The target was FliS, a bacterial flagellar secretion chaperone.

Target sequence: MKDGYTAYQTANIDTADQGKLILIAYDVAIKHCRLALEIFADRTKAEERTKHLFKVQDAVAELMGALRLDVGDIAKNLYRLYEYMNWRLVNAGIKQKPEHVQEVLGYLTDLRGAWKDAVESIKAQKKVSMDNGQPASIAVSG

Its site was a largely helical surface, bound in the model by an antibody Fv.

Starting design: VH: QVQLVQSGAEVKKPGSSVKVSCKASGYTSDSRIVHWVRQAPGQGLEWMGWIIAKFDLAQYNEKFKGRVTITADKSTSTAYMELSSLRSEDTAVYYCARRDVGLLYWGQGTTVTVSS VL: DIQMTQSPSSLSASVGDRVTITCKASQNVDDFLAWYQQKPGKAPKSLISSATYLQSGVPSRFSGSGSGTDFTLTISSLQPEDFATYFCQQGWSKTRTFGQGTKVEIK

Predicted starting complex, target first:
């Protein structure tokens, strides 16, 4: 996922702040997948289930919108996966298929771990640079 | 019900490579994540990596970077793990496991023995 | 890598006993913690995900608790089929890591 993290990094944005936003989006998506699954079979909670599924789709759309598709194949493959996730979530609601939500939750959970490591790696590199008296090359000096 | 069937045991010399297969049988239309995990004799479990074949996405344990390649053939629903430059410490049972949200389906394991 | 330390490494118990196994992470893993059961010569079996959620088909005598760095697997009334080795596994970081295992043996 370090290569996929590059797909978000190159837009003149502080990569540490972008990394936090990516992780927040994953955590929101995971949370609402779990909540939707908890109530999926309860017919009296269909409106609540739909609300959770929409929150997952919104989080995935944020992840899609932040991708830079011009940086290589991994960004394009991530975009295709996010598109597939949203398609699965729409079908889960319409066809009452909790297994589609379960599948999306699996992707989010495994991908989240890779993003966490990428974010922590970048923070450690930035801290080492500052501790050695070498400020981040892009920050203050412009 | 998904069943994962792995290729048979292999005996390899140091410096060679091994390629273990993992074929899904039964319902196979979902493009689920396949994980690879190994277990050396008398030891715990060690994660090697995963692949999402449909989207050409993979992640590896950095311990194995440069030696492990995880691939898949979508037309046969088969995942592969190839480990190169084998050493005696690579002697282990190699498992594939398919993530099906909150429950992993595991293959039977493939014993790889590396000896001179 | 995040180190997962289980205790005890082994225990002896009788059918009907309450069994508690602990797992400590070297850093915060929130609730990204799973428990597996493994019998000799067999692949692991998933028991619990997200620290507390029982997998489908797993008996209700199994329960998980904890968050952050300290986690517990509890078997409320041990059955003959529960004699096995149990592993925790963190899913917080890219590199999944497992505890060294806890062997539950018949007394």

Antibody residues carry the prefix H: (heavy) or L: (light) and are numbered sequentially along each chain; unprefixed residues belong to FliS. All structures and effects described here were computed, and remain plausible but untested predictions. Each mutant was built on, and compared with, the best design so far, called the template.

## Mutant 1

Threonine was put in place of H:Ala58, a CDR-H2 residue without stable target contacts. The edit was predicted to preserve the template's affinity. Threonine only grazed Gly4 and Tyr8, probably too lightly to matter, and the template stood.

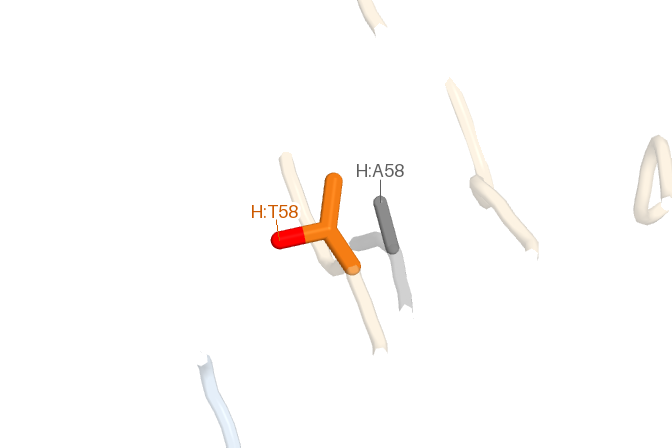
Threonine (orange) in place of H:Ala58 (gray); target residues, blue in close-ups, are too distant to appear here. These views use one predicted model apiece and draw its polar contacts as dashes; the text counts only contacts that most of the models share.

## Mutant 2

Lysine went in place of H:Arg32, which rested against Glu103 from CDR-H1. The computed call was no difference. Lysine added a salt bridge to Glu103 but lay near the like-charged Arg88, so attraction and repulsion may have cancelled. Arginine stayed.

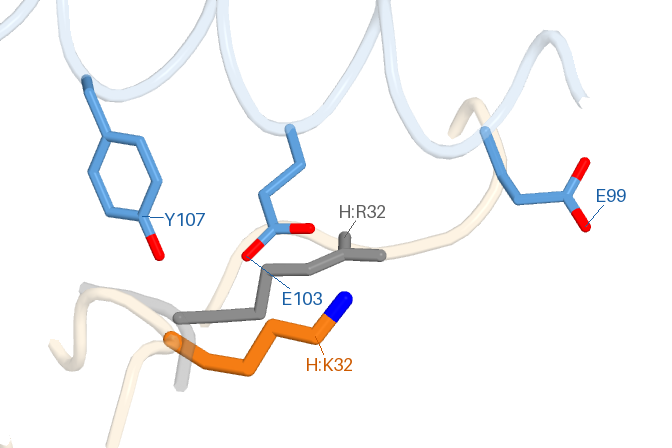
Lysine in place of H:Arg32, with Glu99, Glu103 and Tyr107.

## Mutant 3

Histidine was put in place of H:Arg99, a CDR-H3 residue salt-bridged to Asp110. This made predicted binding weaker. Histidine lay against Gly106 and Asp110 and hydrogen-bonded to the Gly106 backbone, but, being shorter and mostly uncharged, probably suited this acidic spot less well. The edit was dropped.

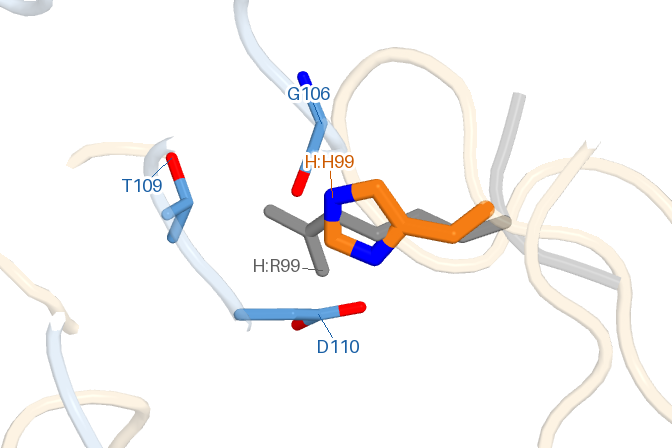
Histidine in place of H:Arg99, with Gly106, Thr109 and Asp110.

## Mutant 4

Serine went in place of H:Asp56, which merely brushed Asn77 from CDR-H2. According to the model, this likely had no effect on binding. Serine skimmed Ile74 and Asn77, suggesting a peripheral position where charge mattered little. The template was unchanged.

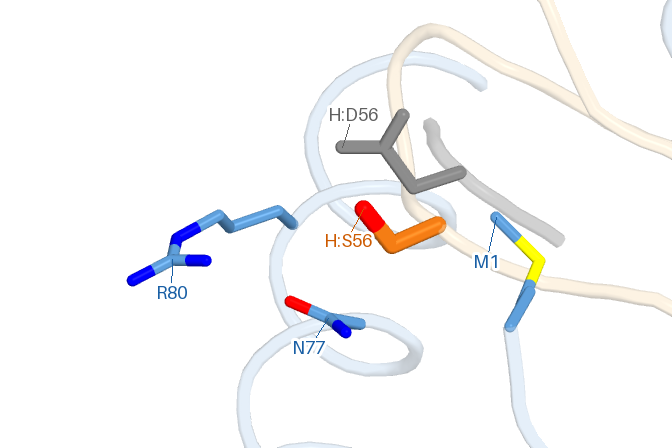
Serine in place of H:Asp56, with Met1, Asn77 and Arg80.

## Mutant 5

Arginine in place of H:Ser31 (CDR-H1) was combined with valine in place of H:Ile52 (CDR-H2). The serine backbone had hydrogen-bonded to Tyr107, and the isoleucine had leaned on that same residue. Predicted affinity remained at the template's level.

Arginine kept the backbone bond and both packed against and hydrogen-bonded to Tyr84, though near the positive Arg88. The shorter valine nearly lost Tyr107, while the H:Asp56 backbone gained a bond to Asn77. Gains and losses may have balanced; neither edit was kept.

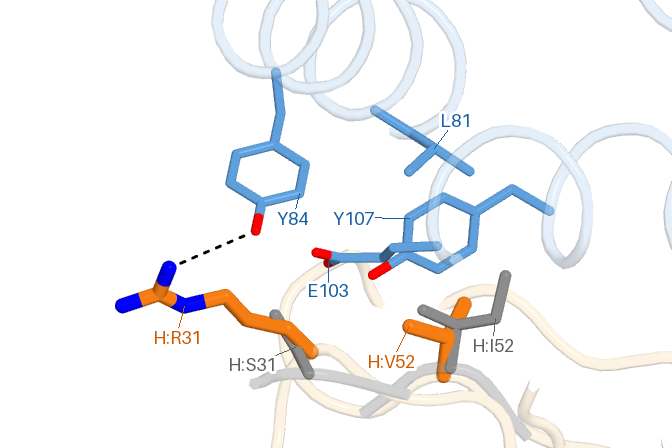
Arginine in place of H:Ser31 and valine in place of H:Ile52, with Leu81, Tyr84, Glu103 and Tyr107.

## Mutant 6

Glutamine was put in place of H:Lys54 in CDR-H2, which lay against Tyr84 and made a backbone hydrogen bond with Arg80. Affinity was expected to match the template's. Glutamine made no lasting contact, and the H:Arg99 salt bridge to Asp110 also vanished, so the contacts did not explain the result. Lysine remained.

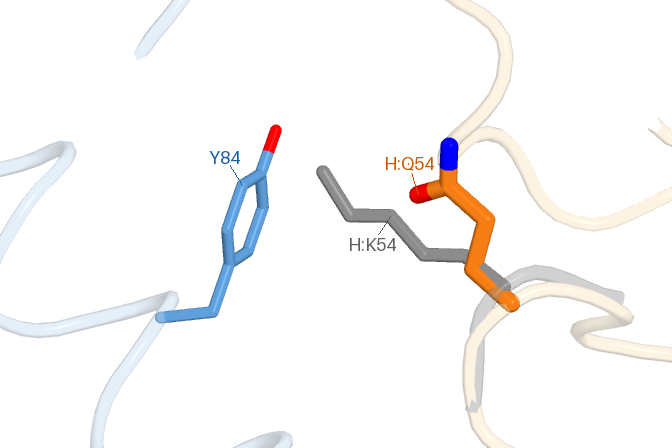
Glutamine in place of H:Lys54, with Tyr84.

## Mutant 7

Glycine went in place of H:Val101, which pressed on Gln102 and Glu103 from CDR-H3. The model's call was better. Glycine formed a backbone-to-backbone hydrogen bond with Gln102, and L:Arg96 gained a bond to the Thr109 backbone. Removing the branched side chain probably let the loop settle against the helix. This mutant became the template.

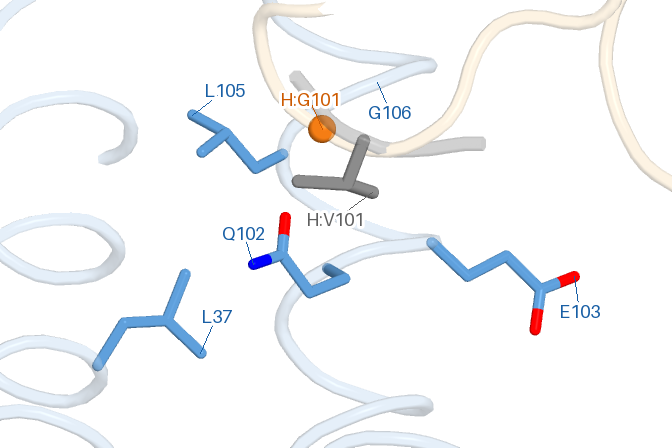
Glycine in place of H:Val101, with Leu37, Gln102, Glu103, Leu105 and Gly106.

## Mutant 8

Glutamine was put in place of L:Lys94 in CDR-L3, which touched Ala114 and Asp117 and hydrogen-bonded through its backbone to Gly113 and Asp117. Modelled binding was no different. Glutamine retained these contacts and added a hydrogen bond to Thr6, while neighbouring contacts were reshuffled. The position seemed to work mainly through its backbone, and the edit was set aside.

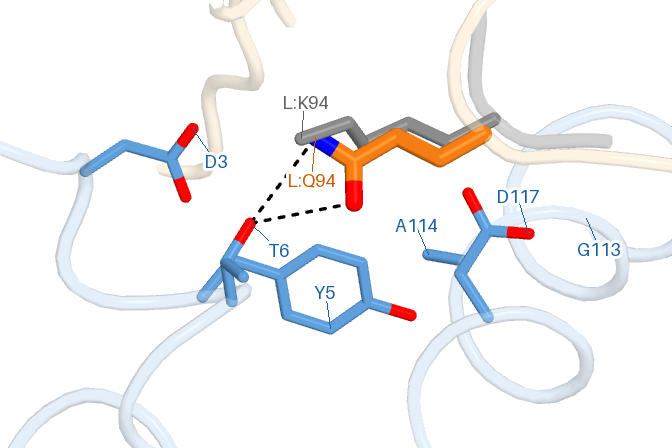
Glutamine in place of L:Lys94, with Asp3, Tyr5, Thr6, Gly113, Ala114 and Asp117.

## Mutant 9

Tyrosine went in place of L:Trp92, a CDR-L3 residue lying against Arg112 and Lys116. The model indicated that this likely enhanced binding. Tyrosine gave up the packing on Arg112 but kept that on Lys116 and hydrogen-bonded to it. A smaller, more polar group apparently suited this charged patch, and the edit was carried forward.

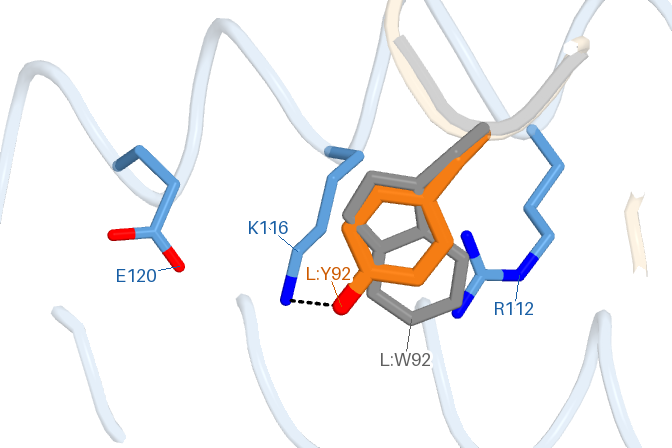
Tyrosine in place of L:Trp92, with Arg112, Lys116 and Glu120.

## Mutant 10

Histidine was again put in place of H:Arg99, which now packed against Gly106 and Asp110 besides forming its salt bridge. Predicted affinity fell below the template's. Histidine kept the packing but offered Asp110 only a hydrogen bond. Bonds from H:Ser31 to Glu103 and Tyr107, and from L:Tyr53 to Glu38, were also lost.

Arginine stayed, probably favored for its reach and charge, although mutant 6 suggested that the salt bridge was not the whole explanation.

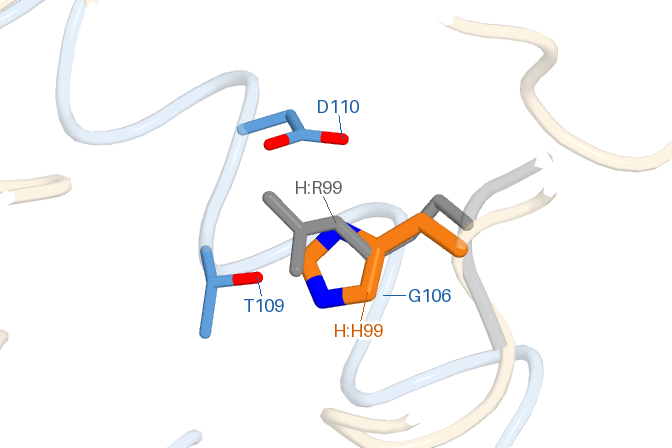
Histidine in place of H:Arg99, with Gly106, Thr109 and Asp110.

## Mutant 11

Aspartate went in place of L:Tyr92, which touched and hydrogen-bonded to Lys116. The edit was predicted to enhance affinity over the template. Aspartate formed salt bridges with Arg112 and Lys116, kept the packing on Lys116 and added a backbone hydrogen bond to Arg112; elsewhere, H:Leu57 met Ile74. Charge complementarity evidently served this basic patch better than either aromatic ring, and the mutant became the template.

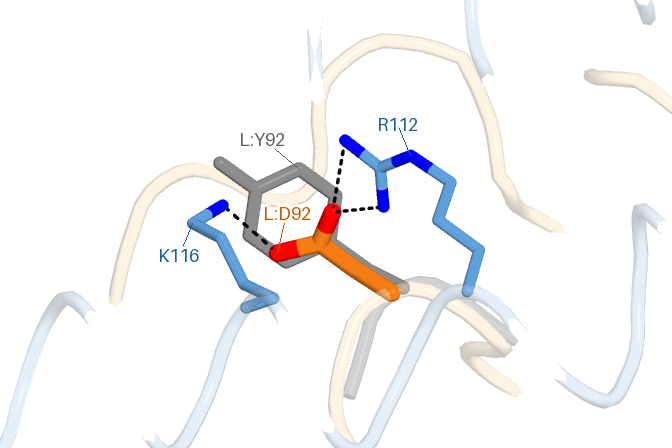
Aspartate in place of L:Tyr92, with Arg112 and Lys116.

## Mutant 12

Glutamate in place of H:Gly102 (CDR-H3) was paired with glutamine in place of L:Lys94. The glycine had scarcely reached Leu105; the lysine still touched Ala114 and Asp117 and made its backbone bonds to Gly113 and Asp117. The computed verdict was better.

Glutamate packed against Leu105 and formed a salt bridge with Arg34. Glutamine kept the backbone bonds and engaged Thr6, losing Ala114. Since glutamine alone had been neutral on an earlier template, the new ion pair was the likelier cause, but glutamate was never tested alone. Both edits were carried forward.

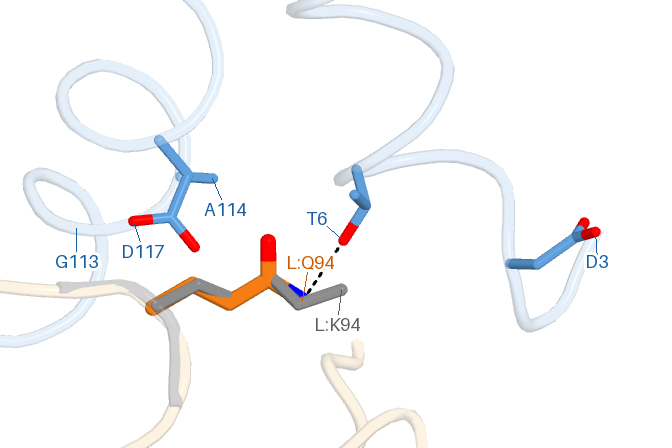
Glutamine in place of L:Lys94, with Asp3, Thr6, Gly113, Ala114 and Asp117.

## Mutant 13

Glutamate in place of H:Asp56 came with leucine in place of L:Arg96 (CDR-L3). The aspartate had only brushed Asn77, whereas the arginine was salt-bridged to Asp110 and hydrogen-bonded to the Thr109 and Asp110 backbone. Together they left predicted binding about the same.

Glutamate made a backbone hydrogen bond with Asn77 and H:Leu57 met Leu81, but the new leucine held no stable contact and L:Gln94 lost its bond to Thr6. The contacts did not readily explain why these losses were tolerated. Neither edit was adopted.

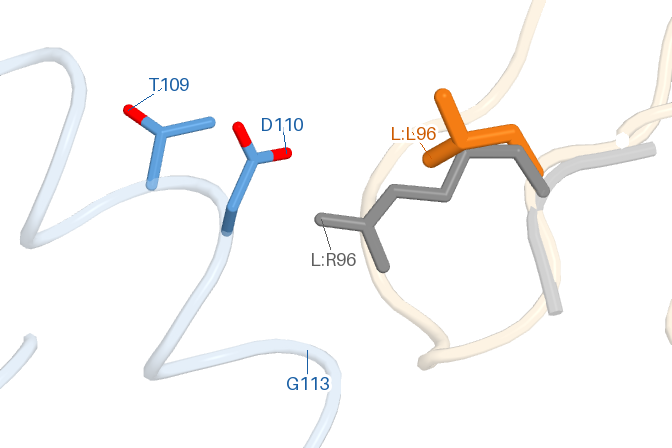
Leucine in place of L:Arg96, with Thr109, Asp110 and Gly113.

## Mutant 14

Tyrosine in place of H:Ser31 was combined with leucine in place of H:Gly101. Serine had hydrogen-bonded to Glu103 and, through its backbone, to Tyr107; glycine had made the backbone bond with Gln102. By the model's account, the pair likely diminished binding by a large margin.

Tyrosine lay against Tyr84 and kept the Tyr107 bond but lost Glu103. Leucine touched Gln102 without the backbone bond, and H:His35, H:Trp50 and H:Leu57 lost packing on Asp110, Tyr5 and Ile74, respectively. Bulk at H:101 may have pushed the loop off the helix, consistent with mutant 7, but neither edit was isolated. Both were discarded.

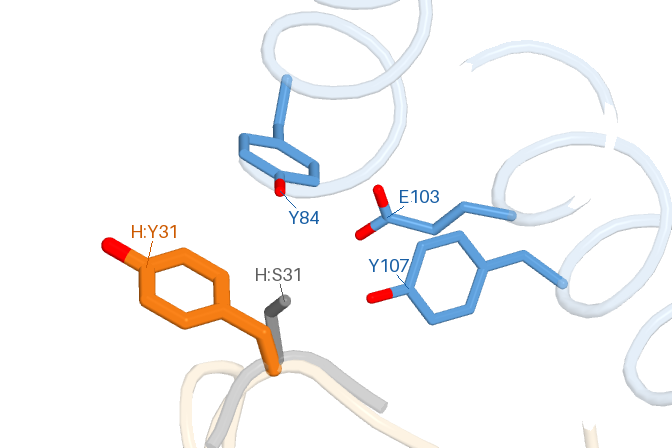
Tyrosine in place of H:Ser31, with Tyr84, Glu103 and Tyr107.

## Mutant 15

Tyrosine went in place of H:Lys54, whose remaining contact was its backbone hydrogen bond with Arg80. The template's predicted affinity was retained. Tyrosine only grazed Arg80, so, as with glutamine, this position appeared to contribute little. The template stood.

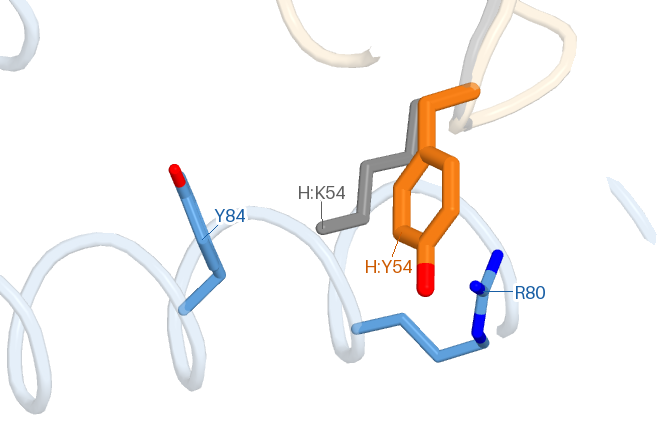
Tyrosine in place of H:Lys54, with Arg80 and Tyr84.

## Final design and site preferences

The best design was mutant 12, carrying H:Gly101, H:Glu102, L:Asp92 and L:Gln94. It was predicted to bind far better than the starting design, with a confidently modelled interface.

Final design: VH: QVQLVQSGAEVKKPGSSVKVSCKASGYTSDSRIVHWVRQAPGQGLEWMGWIIAKFDLAQYNEKFKGRVTITADKSTSTAYMELSSLRSEDTAVYYCARRDGELLYWGQGTTVTVSS VL: DIQMTQSPSSLSASVGDRVTITCKASQNVDDFLAWYQQKPGKAPKSLISSATYLQSGVPSRFSGSGSGTDFTLTISSLQPEDFATYFCQQGDSQTRTFGQGTKVEIK

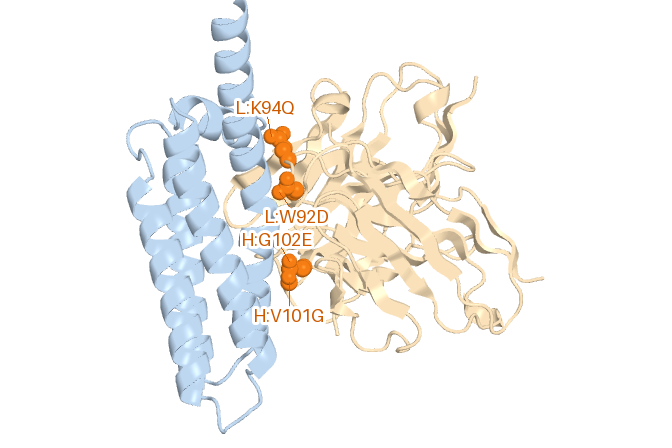
The final complex, with FliS pale blue, the antibody pale orange and side chains that differ from the start as orange spheres.

The predictions favored matching charges along the target's helices: aspartate at L:92 against Arg112 and Lys116, arginine at H:99 against Asp110 and, less certainly, glutamate at H:102 beside L:Asp31 against Arg34. They also favored glycine at H:101, whose backbone could then meet Gln102.

Nonpolar side chains carried much of the remaining interface. H:Ile33 and H:Ile52 covered Tyr107, H:Trp50 met Tyr5, Asp110 and Leu111, H:Phe55 and H:Leu57 lined the helix from Ile74 to Tyr84, and L:Phe32 lay against Ile30 and Arg112. Of these, only H:Ile52 was varied, so their importance was inferred from contacts.

The substitutions tried at H:32, H:54, H:56, H:58 and L:94 made little predicted difference on their own. The model disfavored histidine at H:99, aromatic rings instead of an acid at L:92, and bulk at H:101, especially leucine combined with tyrosine at H:31.